User: The target is a HigA family addiction module antidote protein from Acidaminococcus, and the binder is a nanobody.

Target sequence: MSNTIVYEDGTAFHPGSYLEDLLDDWQMTPAQFAHKLGKPLETVDQLLAGEIPVDLELASKLEEATEISAAAWLNLQFMFDEKVEAHKK

Starting nanobody: ELQLVESGGGLVQAGGSLTVSCAASGDVESIDVLGWSRQAPGKERELVAEIVNEELILYADTVKGRFTISRDNAKNTLYLQMNSLKPEDTAMYYCAAYTFRVYKIYKHWGQGTQVTVSG

Backbone model:
């Protein structure tokens, strides 16, 4: 699954797309980030691919690992879900 | 550009109440997350409370039940009602906002307002 979905009137960005950019900026591998996050590599791979949502527990872990607040990560998930819902027919 | 200006800080006795405010101006349409952080003398800045689209409110454990975050979207103003204040709540209180662009997360800070709890 792609962590972005392109629609005619805009793009839905899964929180994984923001994480991917952060890891690129930090030159950190998914495996290194999984260790920092305290989650299995499979979870990080799924998040980067946009295959799992960010829930409160994961948002809290992301806050600790990235210093971006849990509320910010949850907002990214909300924005993604809203855009996807708006394009369901 | 986004500007955040805090106000309402002051000196209050332990057990008292105080409300601090954060007025947002400029690119306010881009704000998705608003919150309060605080920094006590000699300590690291810590998150106090955040609000996401009026549907999700998160509090630090140290303030739950005593502090209430709220926003007035018409005035682009964030509030923190602080009750049952303790000397440990003494800190500079900062308003923060997150904005999001393509793959980028931006955090914006105000200048802070001092809250001092005596007693």
């Amino acid at each position: 699954m792609s962590n972005t979905i392109v629609y005619e009137d805009g793009t839905a960005f899964h929180p994984g797309s923001y994480l991917e950019d952060l890891l690129d900026d930090w030159q950190m591998t998914p495996a290194q980030f999984a260790h920092k996050l305290g989650k299995p590599l499979e979870t990080v791979d799924q998040l980067l691919a946009g295959e799992i949502p960010v829930d409160l527990e994961l948002a809290s872990k992301l806050e600790e690992a990235t210093e971006i607040s849990a509320a910010a990560w949850l907002n990214l998930q909300f924005m993604f879900d809203e855009k996807v819902e708006a394009h369901k027919k | 550009e986004l500007q955040l200006v805090e106000s309402g800080g002051g000196l209050v006795q332990a057990g008292g109440s105080l409300t601090v405010s954060c007025a947002a101006s400029g690119d306010v349409e881009s704000i998705d997350v608003l919150g309060w952080s605080r920094q006590a003398p000699g300590k690291e800045r810590e998150l106090v409370a955040e609000i996401v689209n009026e549907e999700l409110i998160l509090y630090a454990d140290t303030v739950k039940g005593r502090f209430t975050i709220s926003r007035d979207n018409a005035k682009n103003t964030l509030y923190l009602q602080m009750n049952s204040l303790k000397p440990e709540d003494t800190a500079m209180y900062y308003c923060a906002a997150y904005t999001f662009r393509v793959y980028k997360i931006y955090k914006h800070w105000g200048q802070g307002t001092q809250v001092t709890v005596s007693g």

Where does the nanobody sit?

Model: It covers a mostly helical site. One part includes target residues F13, S17, Y18, D21 and D25, and the other runs roughly from I68 to M79. The nanobody's CDR3 reaches both parts, while CDR1 and CDR2 meet the second. Numbering is sequential along each chain and follows no antibody scheme. All structures and binding effects here are computed predictions, not experimental measurements.

User: With that nanobody as the baseline, what does F100G do?

Model: F100G is expected to reduce affinity sharply. In the baseline, this CDR3 phenylalanine rests against the target's Y18, A72 and L76, bridging the two parts of the site. The glycine design has no reliable pose, so the explanation is an inference: removing the ring probably leaves a hydrophobic gap and loosens the loop.

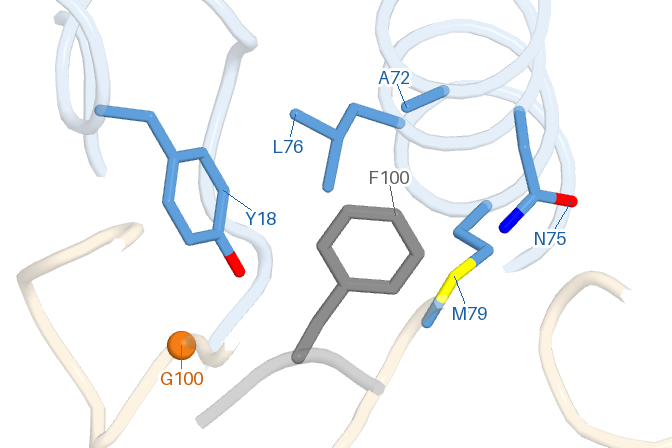
F100G beside target Y18, A72 and L76, with the old side chain gray, the new residue orange and target residues blue. Here and below, any dashes link polar atoms that lie close in one sampled model; a bond that most other predictions lack is treated as absent in the text.

User: What about V33Y in CDR1?

Model: The V33Y design ranks far worse. The compact valine lies against target N75, whereas with tyrosine the nanobody cannot be placed with confidence. There may be too little room for an aromatic ring so close to the target helix.

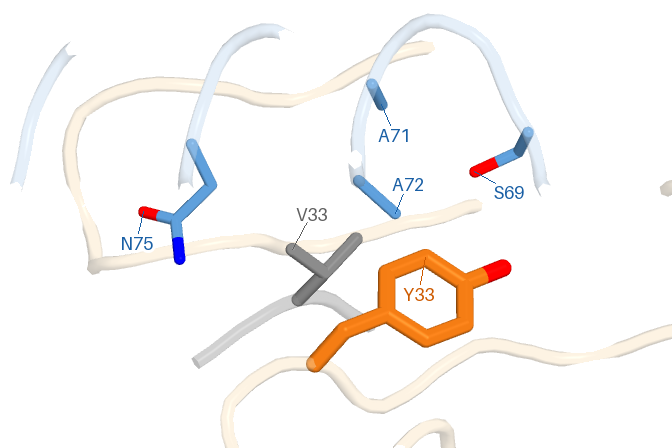
V33Y with target S69, A71, A72 and N75.

User: How does I105Y fare?

Model: Predicted binding is greatly reduced by I105Y. The CDR3 isoleucine meets a hydrophobic patch made of target Y18, I68 and L76. The new contacts are uncertain, but tyrosine is longer, flatter and polar at its tip, and plausibly fits that patch poorly.

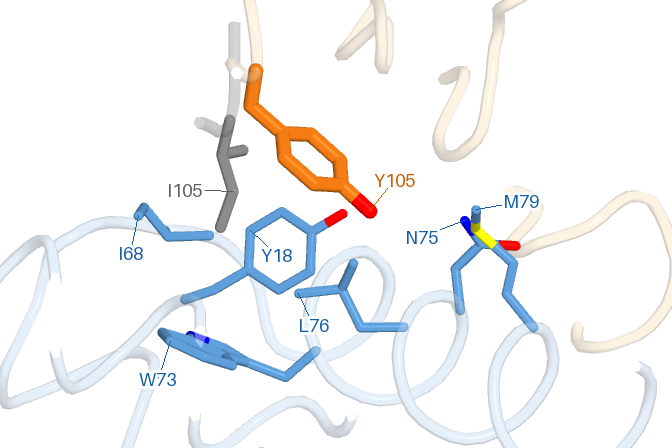
I105Y laid onto the baseline pose, near target Y18, I68 and L76.

User: And Y98L together with K104Q?

Model: That pair ranks far worse. In CDR3, Y98 lies along target I68, S69 and A72 and hydrogen bonds to the S69 backbone, while K104 forms salt bridges with target D21 and D25. Leucine lacks the hydroxyl and glutamine lacks the charge. No dependable pose emerges, and either edit or both could be responsible.

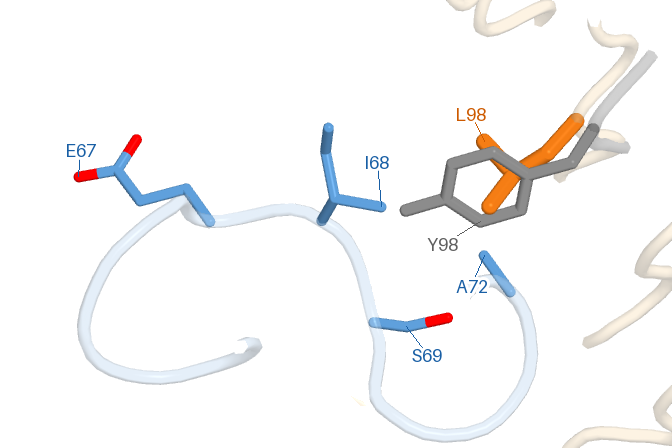
Y98L overlaid on the baseline pose, with target E67, I68, S69 and A72.

User: What happens with V52T in CDR2?

Model: V52T is expected to enhance affinity greatly, and this design becomes the baseline. Valine touches target A71 and N75. Threonine keeps only the N75 contact, while nearby binder E54 gains one with target F78. Threonine has nearly the same branched shape as valine, with a hydroxyl replacing one methyl group. That may suit the polar N75 better, though the contacts alone hardly explain so large a gain.

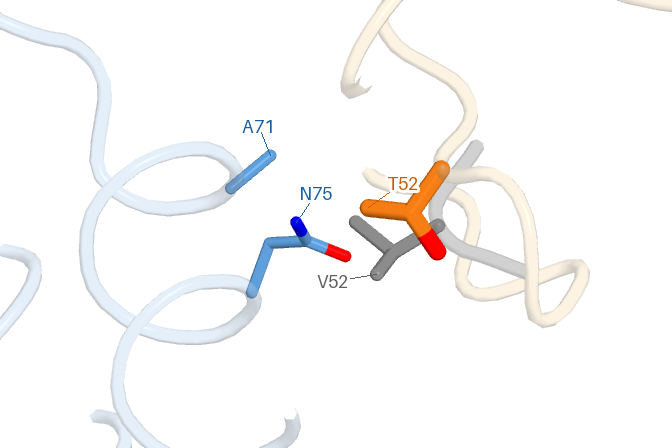
V52T next to target A71 and N75.

User: From that baseline, what does F100L do?

Model: With F100L, predicted binding is reduced. The phenylalanine now reaches target Y18, A72, N75, L76 and M79, while leucine retains only L76 and M79. Hydrophobic character appears to do part of the job, but spanning the patch across to Y18 seems to take the broad ring.

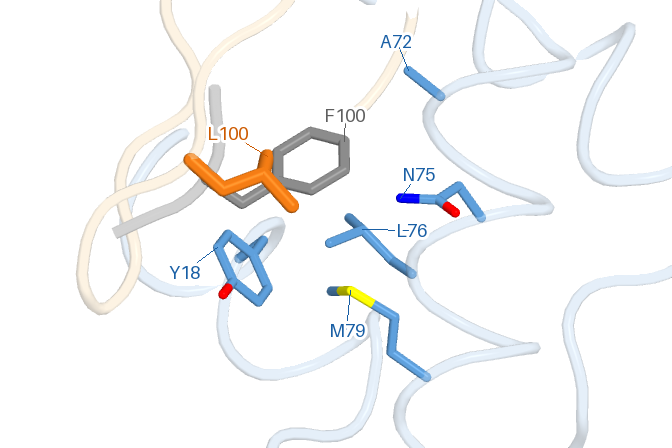
F100L among target Y18, A72, N75, L76 and M79.

User: How about T52N?

Model: T52N ranks far worse, so threonine stays. Asparagine still touches target N75 and even adds a hydrogen bond to it, so the contacts do not explain the loss. Perhaps threonine's compact branching matters, or stripping water from the amide costs more than the bond returns.

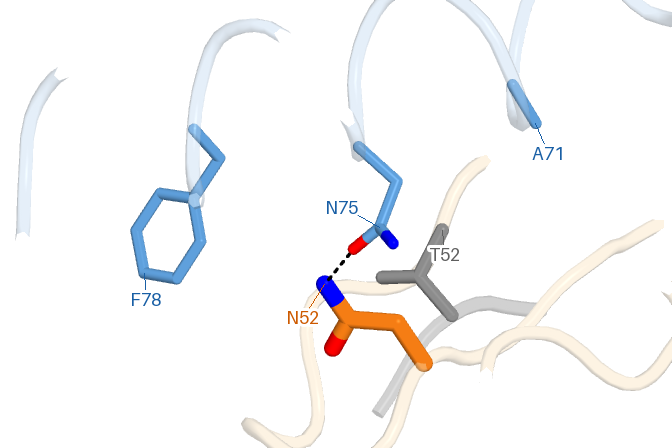
T52N with target A71, N75 and F78.

User: What if F100W and I105Y are combined?

Model: Together they are expected to reduce affinity severely. Binder F100 and I105 both lean on target Y18, with I105 also touching I68, and enlarging both may crowd that shared surface. The resulting pose is unreliable. I105Y already fares badly alone in the starting nanobody, so this design says little about tryptophan itself.

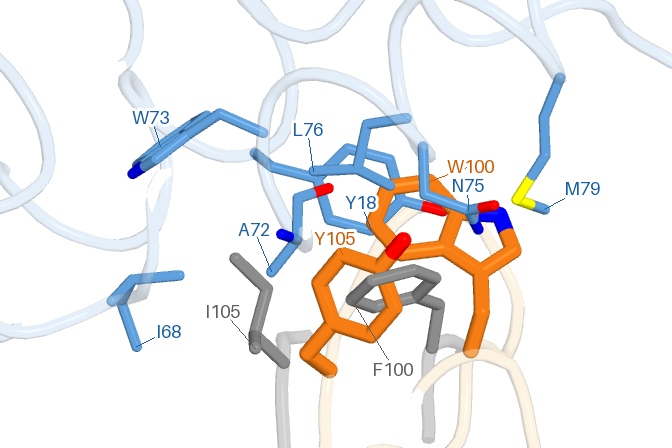
F100W and I105Y laid onto the baseline pose, around target Y18, I68, A72 and L76.

User: What does D32N do in CDR1?

Model: Predicted binding is essentially unchanged by D32N, and the baseline keeps aspartate. Either side chain only grazes target N75 and M79. Neighboring binder V33 picks up a contact with target A71, without evident benefit. The negative charge seems to matter little at this edge of the interface.

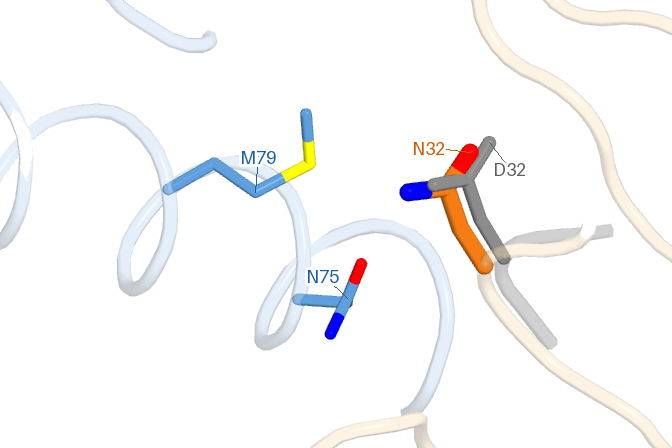
D32N near target N75 and M79.

User: And Y98K?

Model: The Y98K design ranks far worse. Tyrosine offers a flat surface to target I68, S69 and A72, plus its hydrogen bond to the S69 backbone. Lysine can also donate hydrogen bonds, but its flexible, charged chain is probably a poor substitute for the ring. The prediction does not settle on a pose.

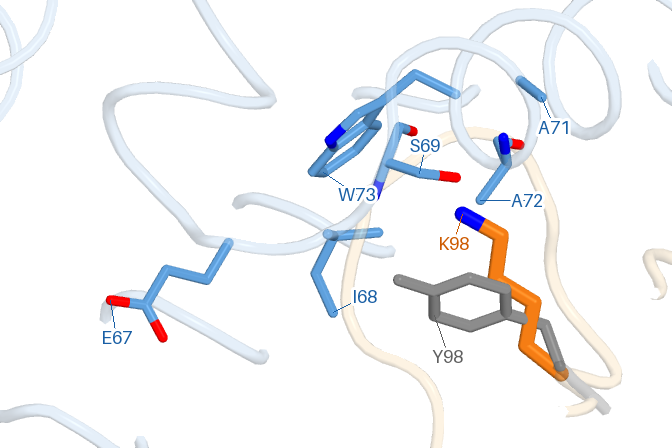
Y98K superimposed on the baseline pose, with target E67, I68, S69 and A72.

User: What is the effect of I105S?

Model: A large drop in affinity is expected from I105S. Isoleucine covers target Y18 and I68, and the serine design has no trustworthy placement. A small polar residue would probably leave that patch uncovered. Taken with I105Y, this suggests a preference for a medium-sized aliphatic side chain.

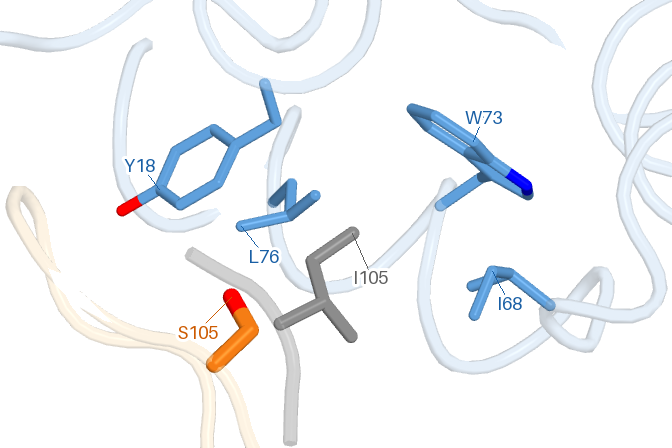
I105S laid onto the baseline pose, beside target Y18, I68, W73 and L76.

User: How does V33S compare with the baseline?

Model: V33S ranks far worse. Valine sits against target A72 and N75 in this baseline, while serine's contacts cannot be assigned with confidence. Since a larger residue and a smaller polar one both fare badly, position 33 seems to call for a snug nonpolar fit.

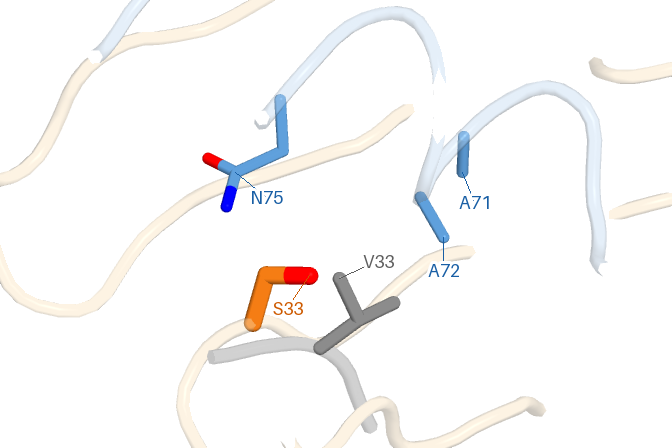
V33S with target A71, A72 and N75.

User: What about Y103P in CDR3?

Model: Predicted binding is improved by Y103P, which joins V52T in the baseline. Tyrosine touches target F13, S17 and D21. Proline keeps only D21, but adjacent binder V102 gains a contact with target Y18. Proline restricts the backbone, so it may hold the loop in a shape that suits the site, outweighing the surface given up.

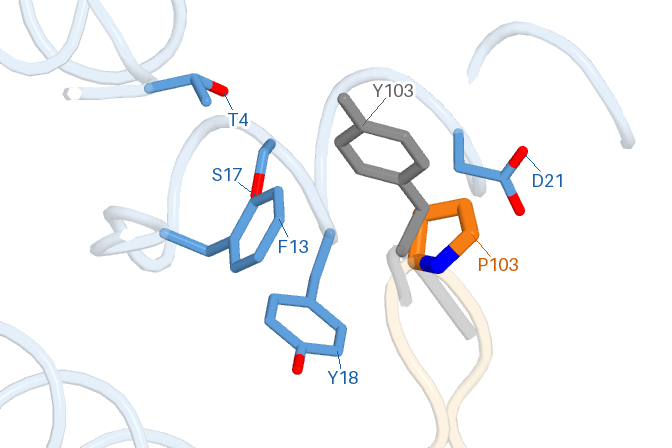
Y103P beside target F13, S17, Y18 and D21.

User: What does K104Y do next to that proline?

Model: K104Y is expected to reduce affinity substantially. Tyrosine still rests on target D21, but lysine's salt bridges to D21 and D25 are gone. The likely lesson is that this acidic stretch of helix needs a positive partner, and simply covering it is not enough.

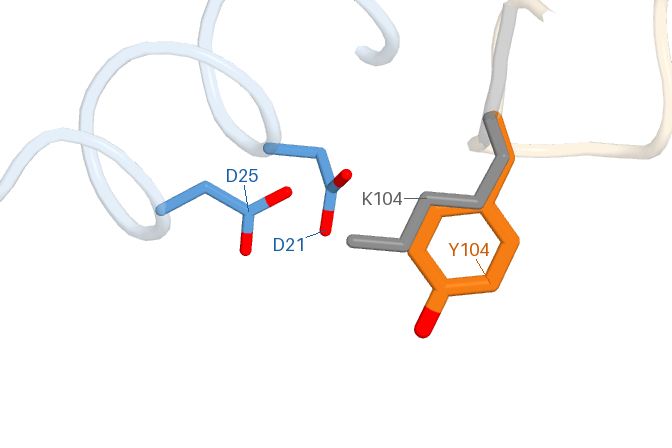
K104Y facing target D21 and D25.

User: And Y98S?

Model: With Y98S, predicted binding is greatly reduced. Serine keeps a hydroxyl, but is probably too short to reach the target's S69 backbone or cover I68 and A72 as tyrosine does. Its pose is uncertain. Like Y98K, it suggests that the ring and the placement of the hydroxyl work as a unit.

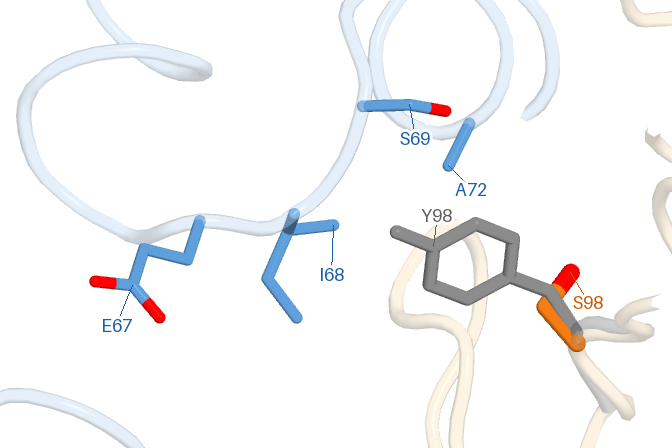
Y98S overlaid on the baseline pose, near target E67, I68, S69 and A72.

User: How do T52Q and L58V do together?

Model: This pair of CDR2 edits ranks far worse. Glutamine touches target N75, as threonine does, but where leucine lies against target A70 and A71, the shorter valine only brushes A71. Binder E54 also loses target F78, although binder I105 gains target L76. Extra length at 52 might displace the loop, and valine might underfill 58, but the two effects cannot be separated.

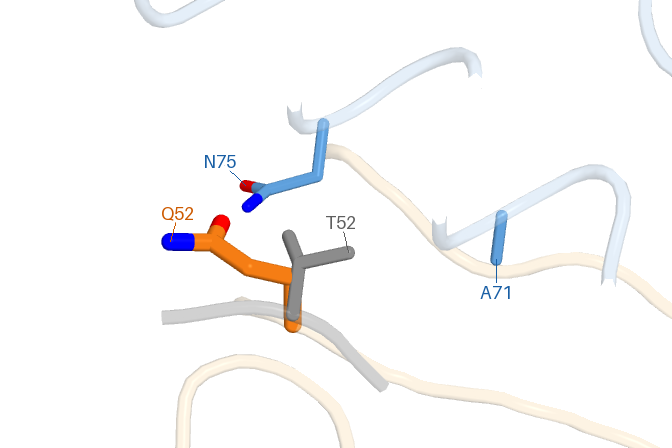
T52Q with target A71 and N75.

User: What does T52N do now that P103 is present?

Model: T52N is again expected to reduce affinity sharply. As before, asparagine keeps threonine's contact with target N75 and adds a hydrogen bond. The same outcome on two baselines is a reminder that an extra modelled hydrogen bond need not mean a better design.

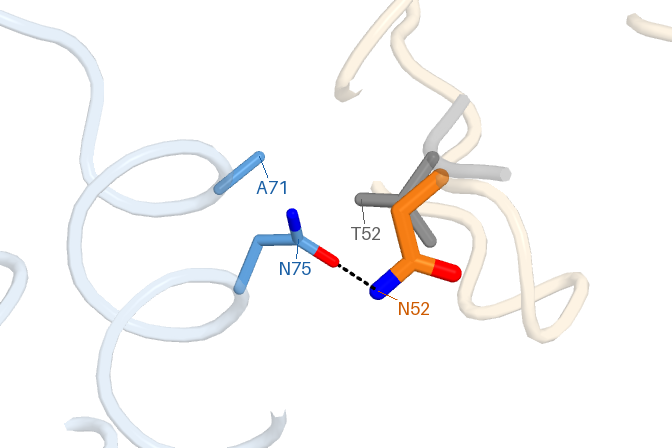
T52N beside target A71 and N75.

User: What about E54N with V102F?

Model: The design with E54N and V102F ranks better and becomes the baseline. In CDR2, asparagine keeps glutamate's contact with target F78 while dropping a negative charge. In CDR3, phenylalanine retains valine's contacts with target F13 and Y18 and extends to S17. Binder T52 also gains target A71. A larger ring near two aromatic residues could help, as could a neutral side chain beside F78, but neither edit is seen alone, so the gain belongs to the pair.

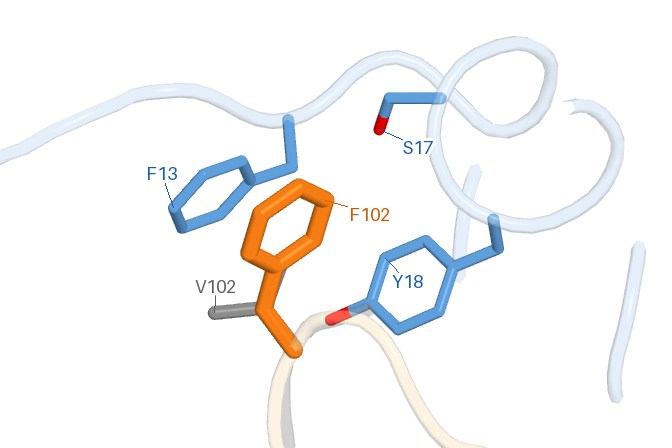
V102F among target F13, S17 and Y18.

User: Which design ranks best overall?

Model: The one carrying V52T, E54N, V102F and Y103P. It ranks far better than the starting nanobody, and its interface is predicted with confidence.

Its sequence is: ELQLVESGGGLVQAGGSLTVSCAASGDVESIDVLGWSRQAPGKERELVAEITNNELILYADTVKGRFTISRDNAKNTLYLQMNSLKPEDTAMYYCAAYTFRFPKIYKHWGQGTQVTVSG

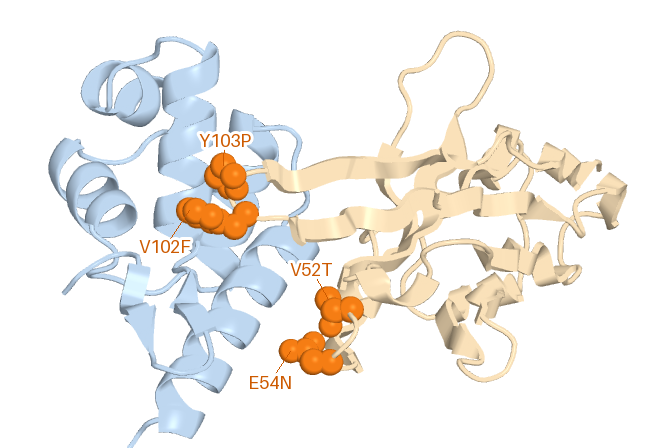
The whole final complex, with the target pale blue, the nanobody pale orange and the side chains from V52T, E54N, V102F and Y103P as orange spheres.

User: So what does this target want from a binder?

Model: The predictions favor a closely fitted hydrophobic center supplied by CDR3. Binder Y98 covers target I68 and A72 and bonds to the S69 backbone, F100 spans the target from Y18 to M79, and I105 puts a branched aliphatic group on target Y18 and I68. Alongside, they favor a positive charge at binder 104 for target D21 and D25, and proline at binder 103.

Facing target N75, they favor small branched side chains: valine at binder 33 and threonine at 52. Binder N54 and F102 are supported as a pair, while position 32 accepts aspartate or asparagine. Hydrogen bonds from binder E50 and N53 to target S69 and N75, and contacts from binder L56 and L58 to target L74, A70 and A71, complete the interface, though no design isolates their contributions.

The predictions argue against giving up the rings at 98 and 100, losing the charge at 104, putting serine or tyrosine at 33 or 105, and trading threonine at 52 for asparagine, even with its added hydrogen bond.